Q: What is the target?

A: A bacterial toxin of the PemK/MazF family, from a type II toxin-antitoxin system.

Q: The target sequence is: MITFNKGDVILIPFPFTDLSATKQRPAVIISSDQFNNNHKDIIVMAITSQVPSQIPEDEYLLSSADMKTSGLPRKSVIKLGKVVTMNQSLIIKKLGKIPNNTVTSILNQFNVSIVRHQPVP

The starting binder, a nanobody, is: QVQLVESGGGLVQAGDSLRLSCAASGRTSGTFIMAWFRQAPGKEREFVAAINWNYGLTYYADSVRGRFTISKDNAKNTVNLRMNSLKSEDTAIYYCAARVATPGDGGDYGYVKVYWGQGTQVTVSS

A model of the two together, with the target as the first chain:
């Protein structure tokens, strides 16, 4: 059984409902290993290389250390508001992985900035 | 750019087994999913089974789970559907589909395209 892990950076077909073609986009798995092993689906956040000049509170800029193991070819941000549940069979390939402490940080920022909308100190 | 040719369809009796094959040719290097769909007369095309080419993950519609098995042969670029315990409601045209990741340009990751075969008839008589 092939397993995908929390923090894995994967390439996925990003959803279009009415087109014969969809874009490929990187994403990071945020669902736990236990969840991933017990379900056909995983939960991911989208990644983009379109890095804004000022990073909004709903985006997380990957550090140099994060990038080293990620398999991403360009400086990138995680879009914390682009949370997608998807079937694991749709994964095109694994690109790499970001550190577990980075996953913890993005989930904390997701909770503070998006779920609760509390001012970030 | 990807051609899919199904084979193995036919007329069988309820309870019988069939094996469908789908041969992929052309520019197949980006194929990451191969799947079977079916369309019965007067109905919409429905999903049957899929296999992720790179990782071997399989997925089945509830109506066929436990009776059908999807498998792949990497050397021949084929996907097979073994259909056991066939029922009259399995009567349909069975279509092979492939999802193919294409290379990007510039800073883009590229696109996914879907290709379809022409279908093979499966008829299950009671």
């Amino acid at each position: 059984m092939i397993t995908f892990n929390k923090g894995d950076v994967i390439l996925i077909p990003f959803p279009f409902t009415d087109l014969s073609a969809t874009k490929q986009r990187p994403a990071v798995i945020i669902s736990s290993d236990q969840f991933n092993n017990n379900h056909k689906d995983i939960i991911v956040m989208a990644i983009t290389s379109q890095v804004p000049s000022q990073i909004p509170e709903d985006e997380y800029l990957l550090s140099s250390a994060d990038m080293k193991t990620s398999g991403l070819p360009r400086k990138s941000v995680i879009k914390l508001g682009k949370v997608v549940t998807m079937n694991q069979s749709l994964i095109i390939k694994k690109l790499g992985k970001i550190p577990n402490n980075t996953v913890t940080s993005i989930l904390n920022q997701f909770n503070v900035s998006i779920v609760r909308h509390q001012p970030v100190p | 750019q990807v051609q899919l040719v199904e084979s193995g369809g036919g007329l069988v009796q309820a309870g019988d087994s069939l094996r469908l094959s789908c041969a992929a040719s052309g520019r197949t290097s980006g194929t990451f999913i191969m799947a079977w769909f079916r369309q019965a007369p007067g109905k919409e095309r429905e999903f049957v089974a899929a296999i992720n080419w790179n990782y071997g993950l399989t997925y089945y519609a509830d109506s066929v789970r436990g009776r059908f098995t999807i498998s792949k042969d990497n050397a021949k670029n084929t996907v097979n559907l073994r259909m056991n315990s066939l029922k009259s409601e399995d009567t349909a045209i069975y279509y092979c589909a492939a999802r193919v990741a294409t290379p990007g340009d510039g800073g883009d990751y590229g696109y996914v395209k879907v290709y379809w075969g022409q279908g093979t008839q499966v008829t299950v008589s009671s």

Where do they meet?

A: With each chain numbered sequentially, the nanobody's CDR3 loop lies along target residues 22–24, while CDR1 and CDR2 cover target residues 88–94. Every structure and outcome here is computed, not measured.

Q: Each step alters the best binder so far, the parent sequence. Binder Gly110 forms a backbone-to-backbone hydrogen bond with target Gln24. Is predicted binding impaired by Gly110→Ile?

A: Yes, severely, and no reliable binding arrangement emerges. A branched side chain may crowd this close backbone pairing.

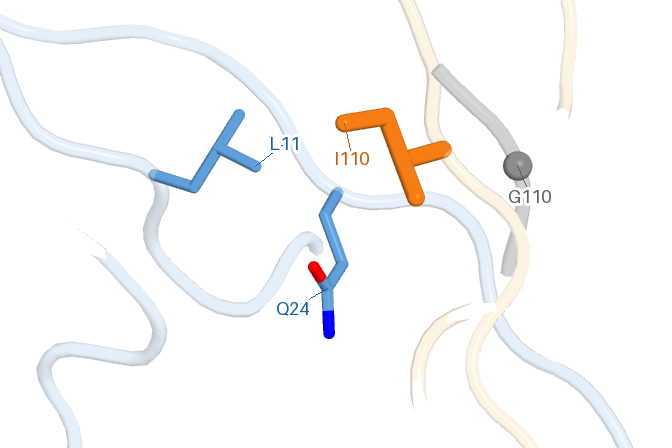
Gly110→Ile near target Leu11 and Gln24, with the old side chain gray, the new one orange and target residues blue. In every panel, a dashed line is a polar contact in that particular model; the text counts only contacts that most of the models share.

Q: Binder Asn54 hydrogen-bonds to the backbone of target Ile92. Would Asn54→Tyr tighten or loosen the modelled grip?

A: Loosen it, leaving the nanobody's placement uncertain. A long aromatic side chain probably cannot reproduce the small amide's bond.

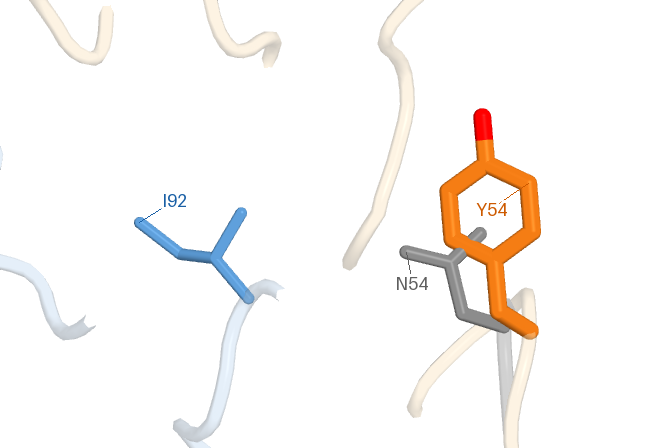
Asn54→Tyr beside target Ile92.

Q: Binder Tyr55 rests against target Ile2, Phe4 and Lys93 and bonds to Lys94's backbone. Binder Tyr109 touches target Leu11, Gln24, Pro26 and Pro73, with a backbone bond to Gln24. Does Tyr55→Gln/Tyr109→Ile improve predicted binding over the parent sequence?

A: No, it declines sharply, and the complex cannot be modelled with confidence. Losing two broad rings probably strips away much packing, though their shares cannot be separated.

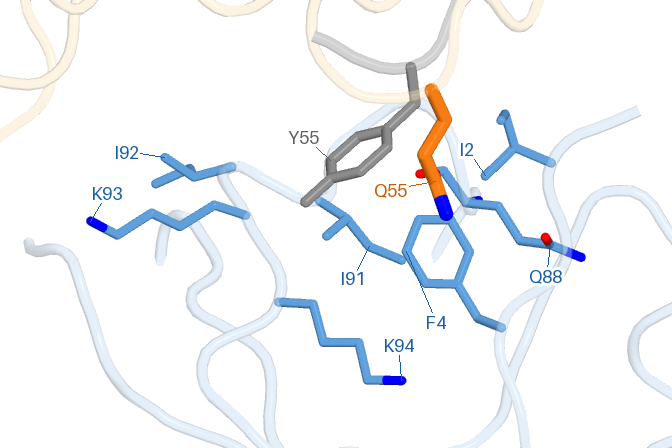
Tyr55→Gln, overlaid on the parent's pose, near target Ile2, Phe4, Lys93 and Lys94.

Q: Binder Asn54 and Gly110 bond to the backbone of target Ile92 and Gln24, respectively. Does Asn54→Arg/Gly110→Thr tend to improve or spoil predicted binding?

A: It tends to spoil it, with no dependable docking. Both side chains grow, and either could disturb a short-range hydrogen bond.

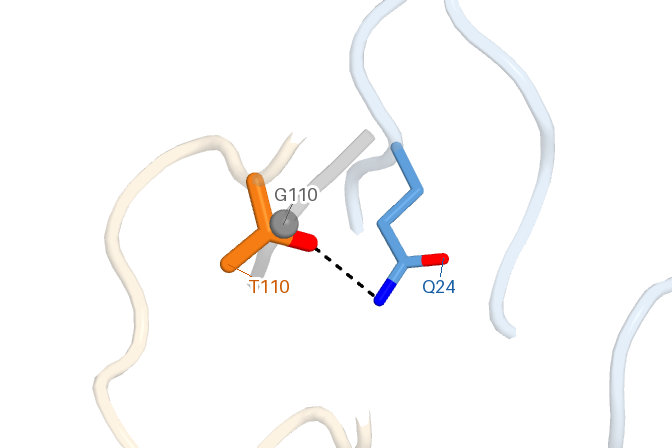
Gly110→Thr beside target Gln24.

Q: Binder Leu57 lies against target Gln88 and Ser89. Does Leu57→Tyr compromise predicted binding?

A: Yes, it does, and the binding position becomes doubtful. A rigid ring may fit poorly where leucine nestles.

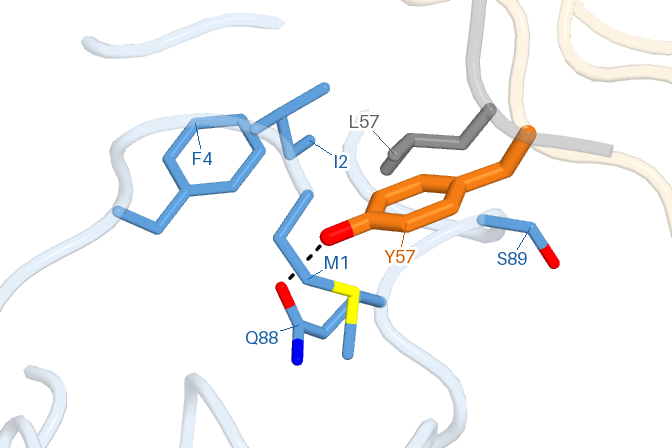
Leu57→Tyr near target Phe4, Gln88 and Ser89.

Q: Binder Tyr59 leans on target Lys40. Is Tyr59→Gln a predicted improvement over the parent sequence?

A: Yes, and it joins the parent sequence. Gln59 gives up the Lys40 contact and hydrogen-bonds to target Ser89. A flexible amide seems to suit this polar edge better than a ring.

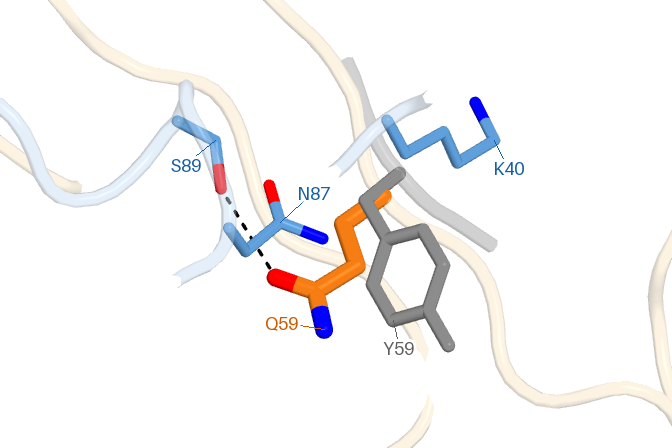
Tyr59→Gln among target Lys40, Asn87 and Ser89.

Q: Binder Asn52 touches target Ser89 and bonds to the backbone of Ser89 and Ile91, while binder Gly110 pairs with target Gln24. Is predicted binding impaired by Asn52→Leu/Gly110→Ala?

A: Yes, badly, with no trustworthy placement. Leucine's side chain cannot form hydrogen bonds, and even alanine might crowd position 110. Either could be responsible.

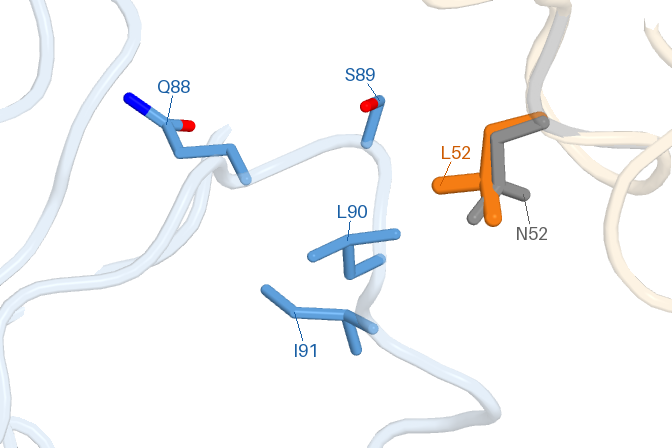
Asn52→Leu, overlaid on the parent's pose, near target Ser89 and Ile91.

Q: Binder Asn54 bonds to target Ile92, and binder Leu57 now touches target Phe4 as well as Gln88 and Ser89. Would Asn54→Leu/Leu57→Phe tighten or loosen the modelled grip?

A: Loosen it greatly, and the docking is unresolved. Losing the amide and adding a ring plausibly both hurt, echoing the single replacements at these positions.

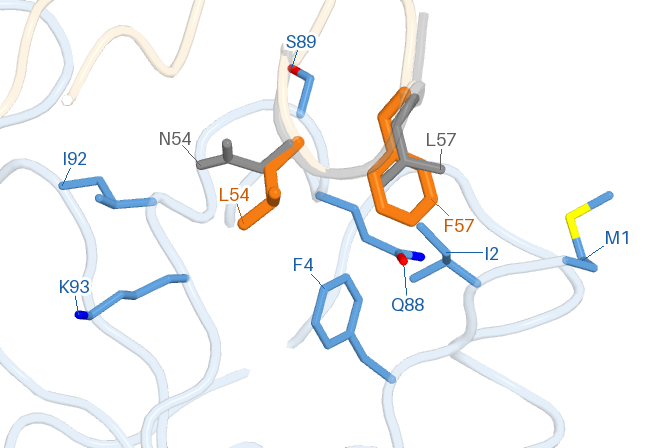
Asn54→Leu/Leu57→Phe near target Phe4, Gln88, Ser89 and Ile92.

Q: Binder Asn52 bridges the backbone of target Ser89 and Ile91. Does Asn52→Thr improve predicted binding?

A: No, it falls steeply, and no convincing complex forms. Threonine is polar, but its shorter side chain probably cannot bridge both partners. Polarity alone seems insufficient.

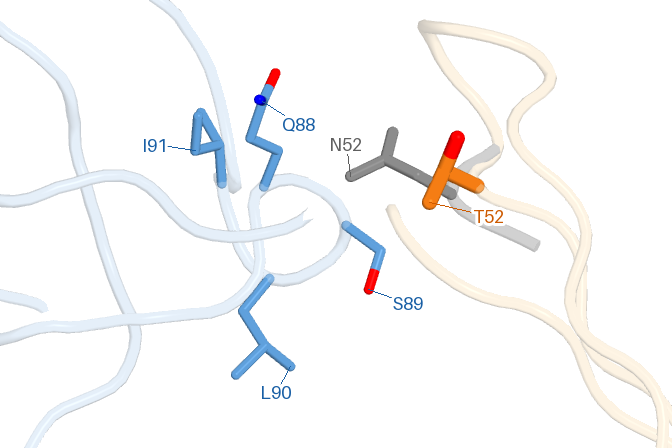
Asn52→Thr near target Ser89, Leu90 and Ile91.

Q: Binder Phe32 sits against target Ile92. Does Phe32→Pro tend to improve or spoil predicted binding?

A: It spoils it markedly, leaving the nanobody's orientation unclear. Proline removes the aromatic surface and restricts the backbone, which may reshape CDR1.

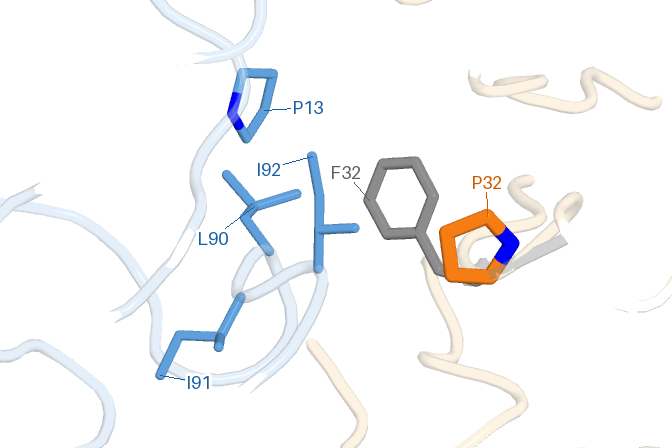
Phe32→Pro near target Pro13, Leu90 and Ile92.

Q: At that same contact with target Ile92, does Phe32→Ile compromise predicted binding?

A: Yes, heavily. Ile32 still touches Ile92, but CDR3 changes its hold. Binder Thr102 and Gly110 lose their bonds to target Gln24, and binder Tyr111 leaves target Lys23. Binder Asp108 gains a salt bridge with target Arg74 and binder Val112 reaches Gln24, apparently without compensating. The phenyl ring may help support CDR3, which would fit the proline result too.

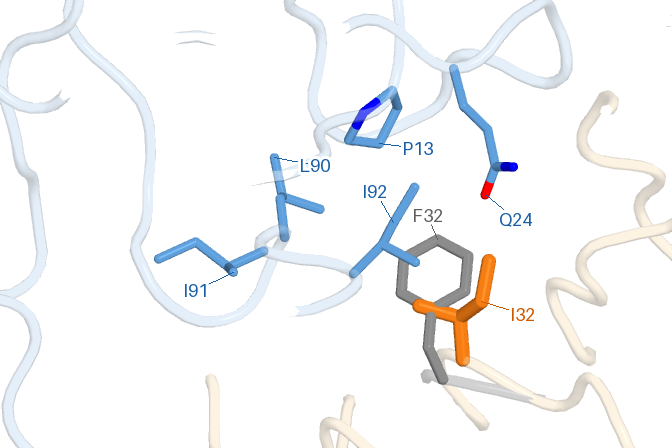
Phe32→Ile near target Pro13, Gln24 and Ile92.

Q: Binder Tyr111 touches target Lys23 and bonds through its backbone to Gln24. Binder Val112 touches target Pro13 and pairs with Thr22's backbone. Is Tyr111→Gly/Val112→Ile a predicted improvement?

A: Yes, and both replacements enter the parent sequence. Both backbone bonds survive. Gly111 no longer touches Lys23, but Ile112 spreads across target Pro13, Ala21, Thr22, Lys23 and Gln24. The larger aliphatic group may fill this surface better, perhaps with room freed by the glycine, though neither replacement can be credited alone.

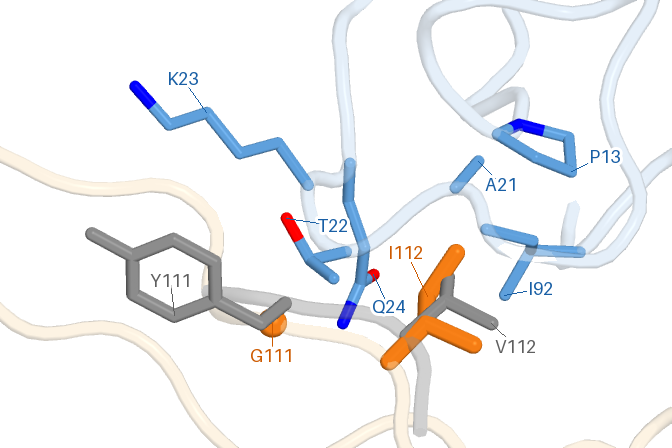
Tyr111→Gly/Val112→Ile near target Pro13, Ala21, Thr22, Lys23 and Gln24.

Q: In this parent sequence, binder Arg99 contacts target Pro13 and Leu19 and bonds to the backbone of Asp18 and Leu19. Is predicted binding impaired by Arg99→His?

A: Not at all; it is enhanced, and His99 is carried forward. It keeps only the Leu19 contact, and binder Phe32 loses a contact with target Pro13. However, binder Ile33 and Phe47 now also meet Leu19. The compact ring seemingly lets that leucine settle into a hydrophobic pocket, outweighing the lost hydrogen bonds.

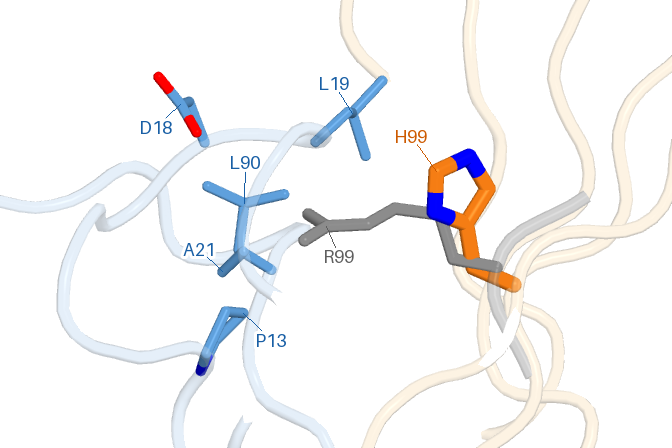
Arg99→His near target Pro13, Asp18 and Leu19.

Q: With binder His99 against target Leu19, would His99→Lys tighten or loosen the modelled grip?

A: Loosen it. Lys99 only grazes target Asp18 and Leu19, and binder Ile33 and Phe47 lose Leu19. Like arginine, a long charged chain may keep the leucine out of its pocket.

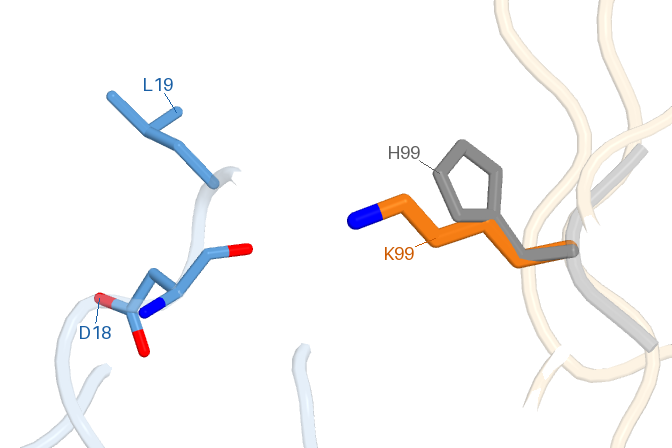
His99→Lys beside target Asp18 and Leu19.

Q: Binder Ala101 just brushes target Gln24 and Ile92. Binder Ile112 covers target Pro13 and residues 21–24, pairing with Thr22's backbone. Does Ala101→Ser/Ile112→Gln improve predicted binding?

A: No, it drops substantially. Ser101 bonds to target Gln24, and Gln112 keeps Thr22 and adds a bond to Lys23's backbone. But packing at position 112 shrinks to Thr22 alone, binder Tyr109 stops resting on Gln24, and binder Gly111 loses its bond there. The new polar contacts probably cannot repay these losses, though the blame may be shared.

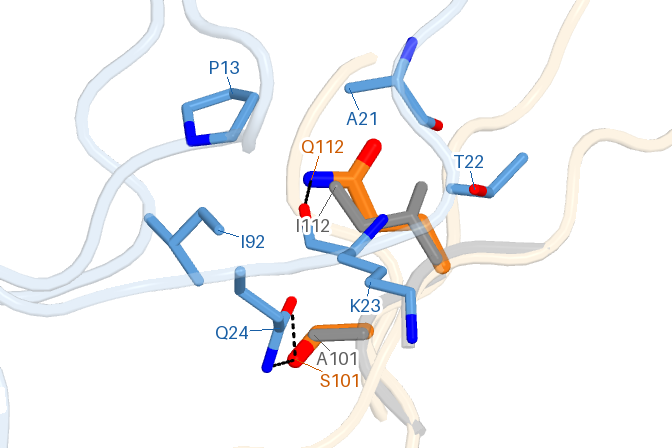
Ala101→Ser/Ile112→Gln near target Pro13, Thr22, Lys23 and Gln24.

Q: Binder Tyr109 spans target Leu11, Gln24, Pro26 and Pro73, with a backbone bond to Gln24. Does Tyr109→Asn tend to improve or spoil predicted binding?

A: It tends to spoil it. Asn109 loses those contacts and only skims target Arg74. Elsewhere, binder Phe32 meets target Pro13, binder His99 bonds to target Leu19's backbone, and binder Asp105 touches target Pro73. These gains apparently cannot replace a ring covering a largely hydrophobic patch.

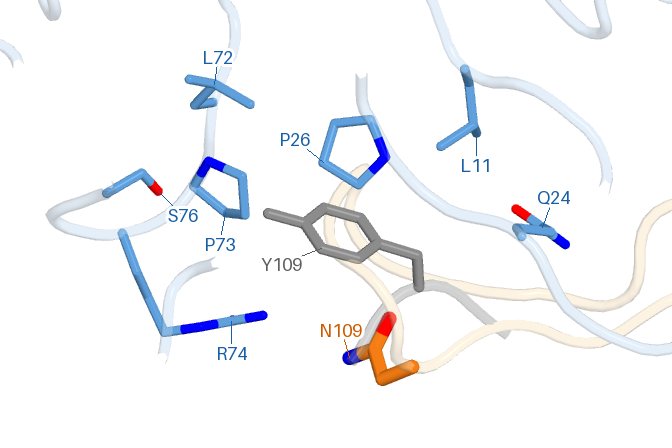
Tyr109→Asn near target Leu11, Gln24, Pro26, Pro73 and Arg74.

Q: Which design is best overall?

A: The one carrying Tyr59→Gln/Arg99→His/Tyr111→Gly/Val112→Ile. It is predicted to bind far better than the start, with a confidently modelled interface.

Its sequence is: QVQLVESGGGLVQAGDSLRLSCAASGRTSGTFIMAWFRQAPGKEREFVAAINWNYGLTQYADSVRGRFTISKDNAKNTVNLRMNSLKSEDTAIYYCAAHVATPGDGGDYGGIKVYWGQGTQVTVSS

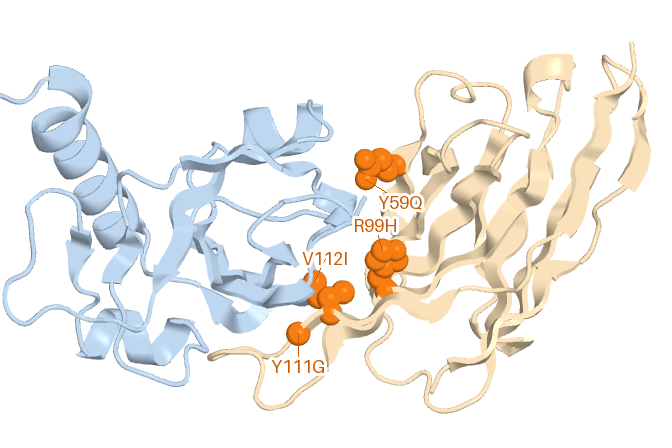
The final complex, with the target pale blue, the binder pale orange and side chains that differ from the start as orange spheres.

Q: What does this target want from a binder?

A: The predictions favor precise backbone hydrogen bonds surrounded by well-fitted hydrophobic packing. Along target Thr22–Gln24, they favor close pairing with CDR3, with glycine at binder position 110 and, as a pair, Gly111 and Ile112. Along target Ser89–Ile92, they favor the short amides of binder Asn52 and Asn54, flanked by Leu57 and a polar Gln59.

Aromatic rings appear to suit three binder positions: Phe32 against target Ile92, Tyr109 over target Leu11, Pro26 and Pro73, and Tyr55 by target Ile2 and Phe4, although Tyr55 is never changed alone. Target Leu19 seems best enclosed by binder Ile33, Phe37, Phe47 and a compact His99.

The predictions disfavor added bulk at binder positions 54, 57 and 110, a shorter or nonpolar side chain at 52, losing the ring at 32 or 109, and long positive side chains at 99. They also caution against trading broad hydrophobic contact for extra hydrogen bonds.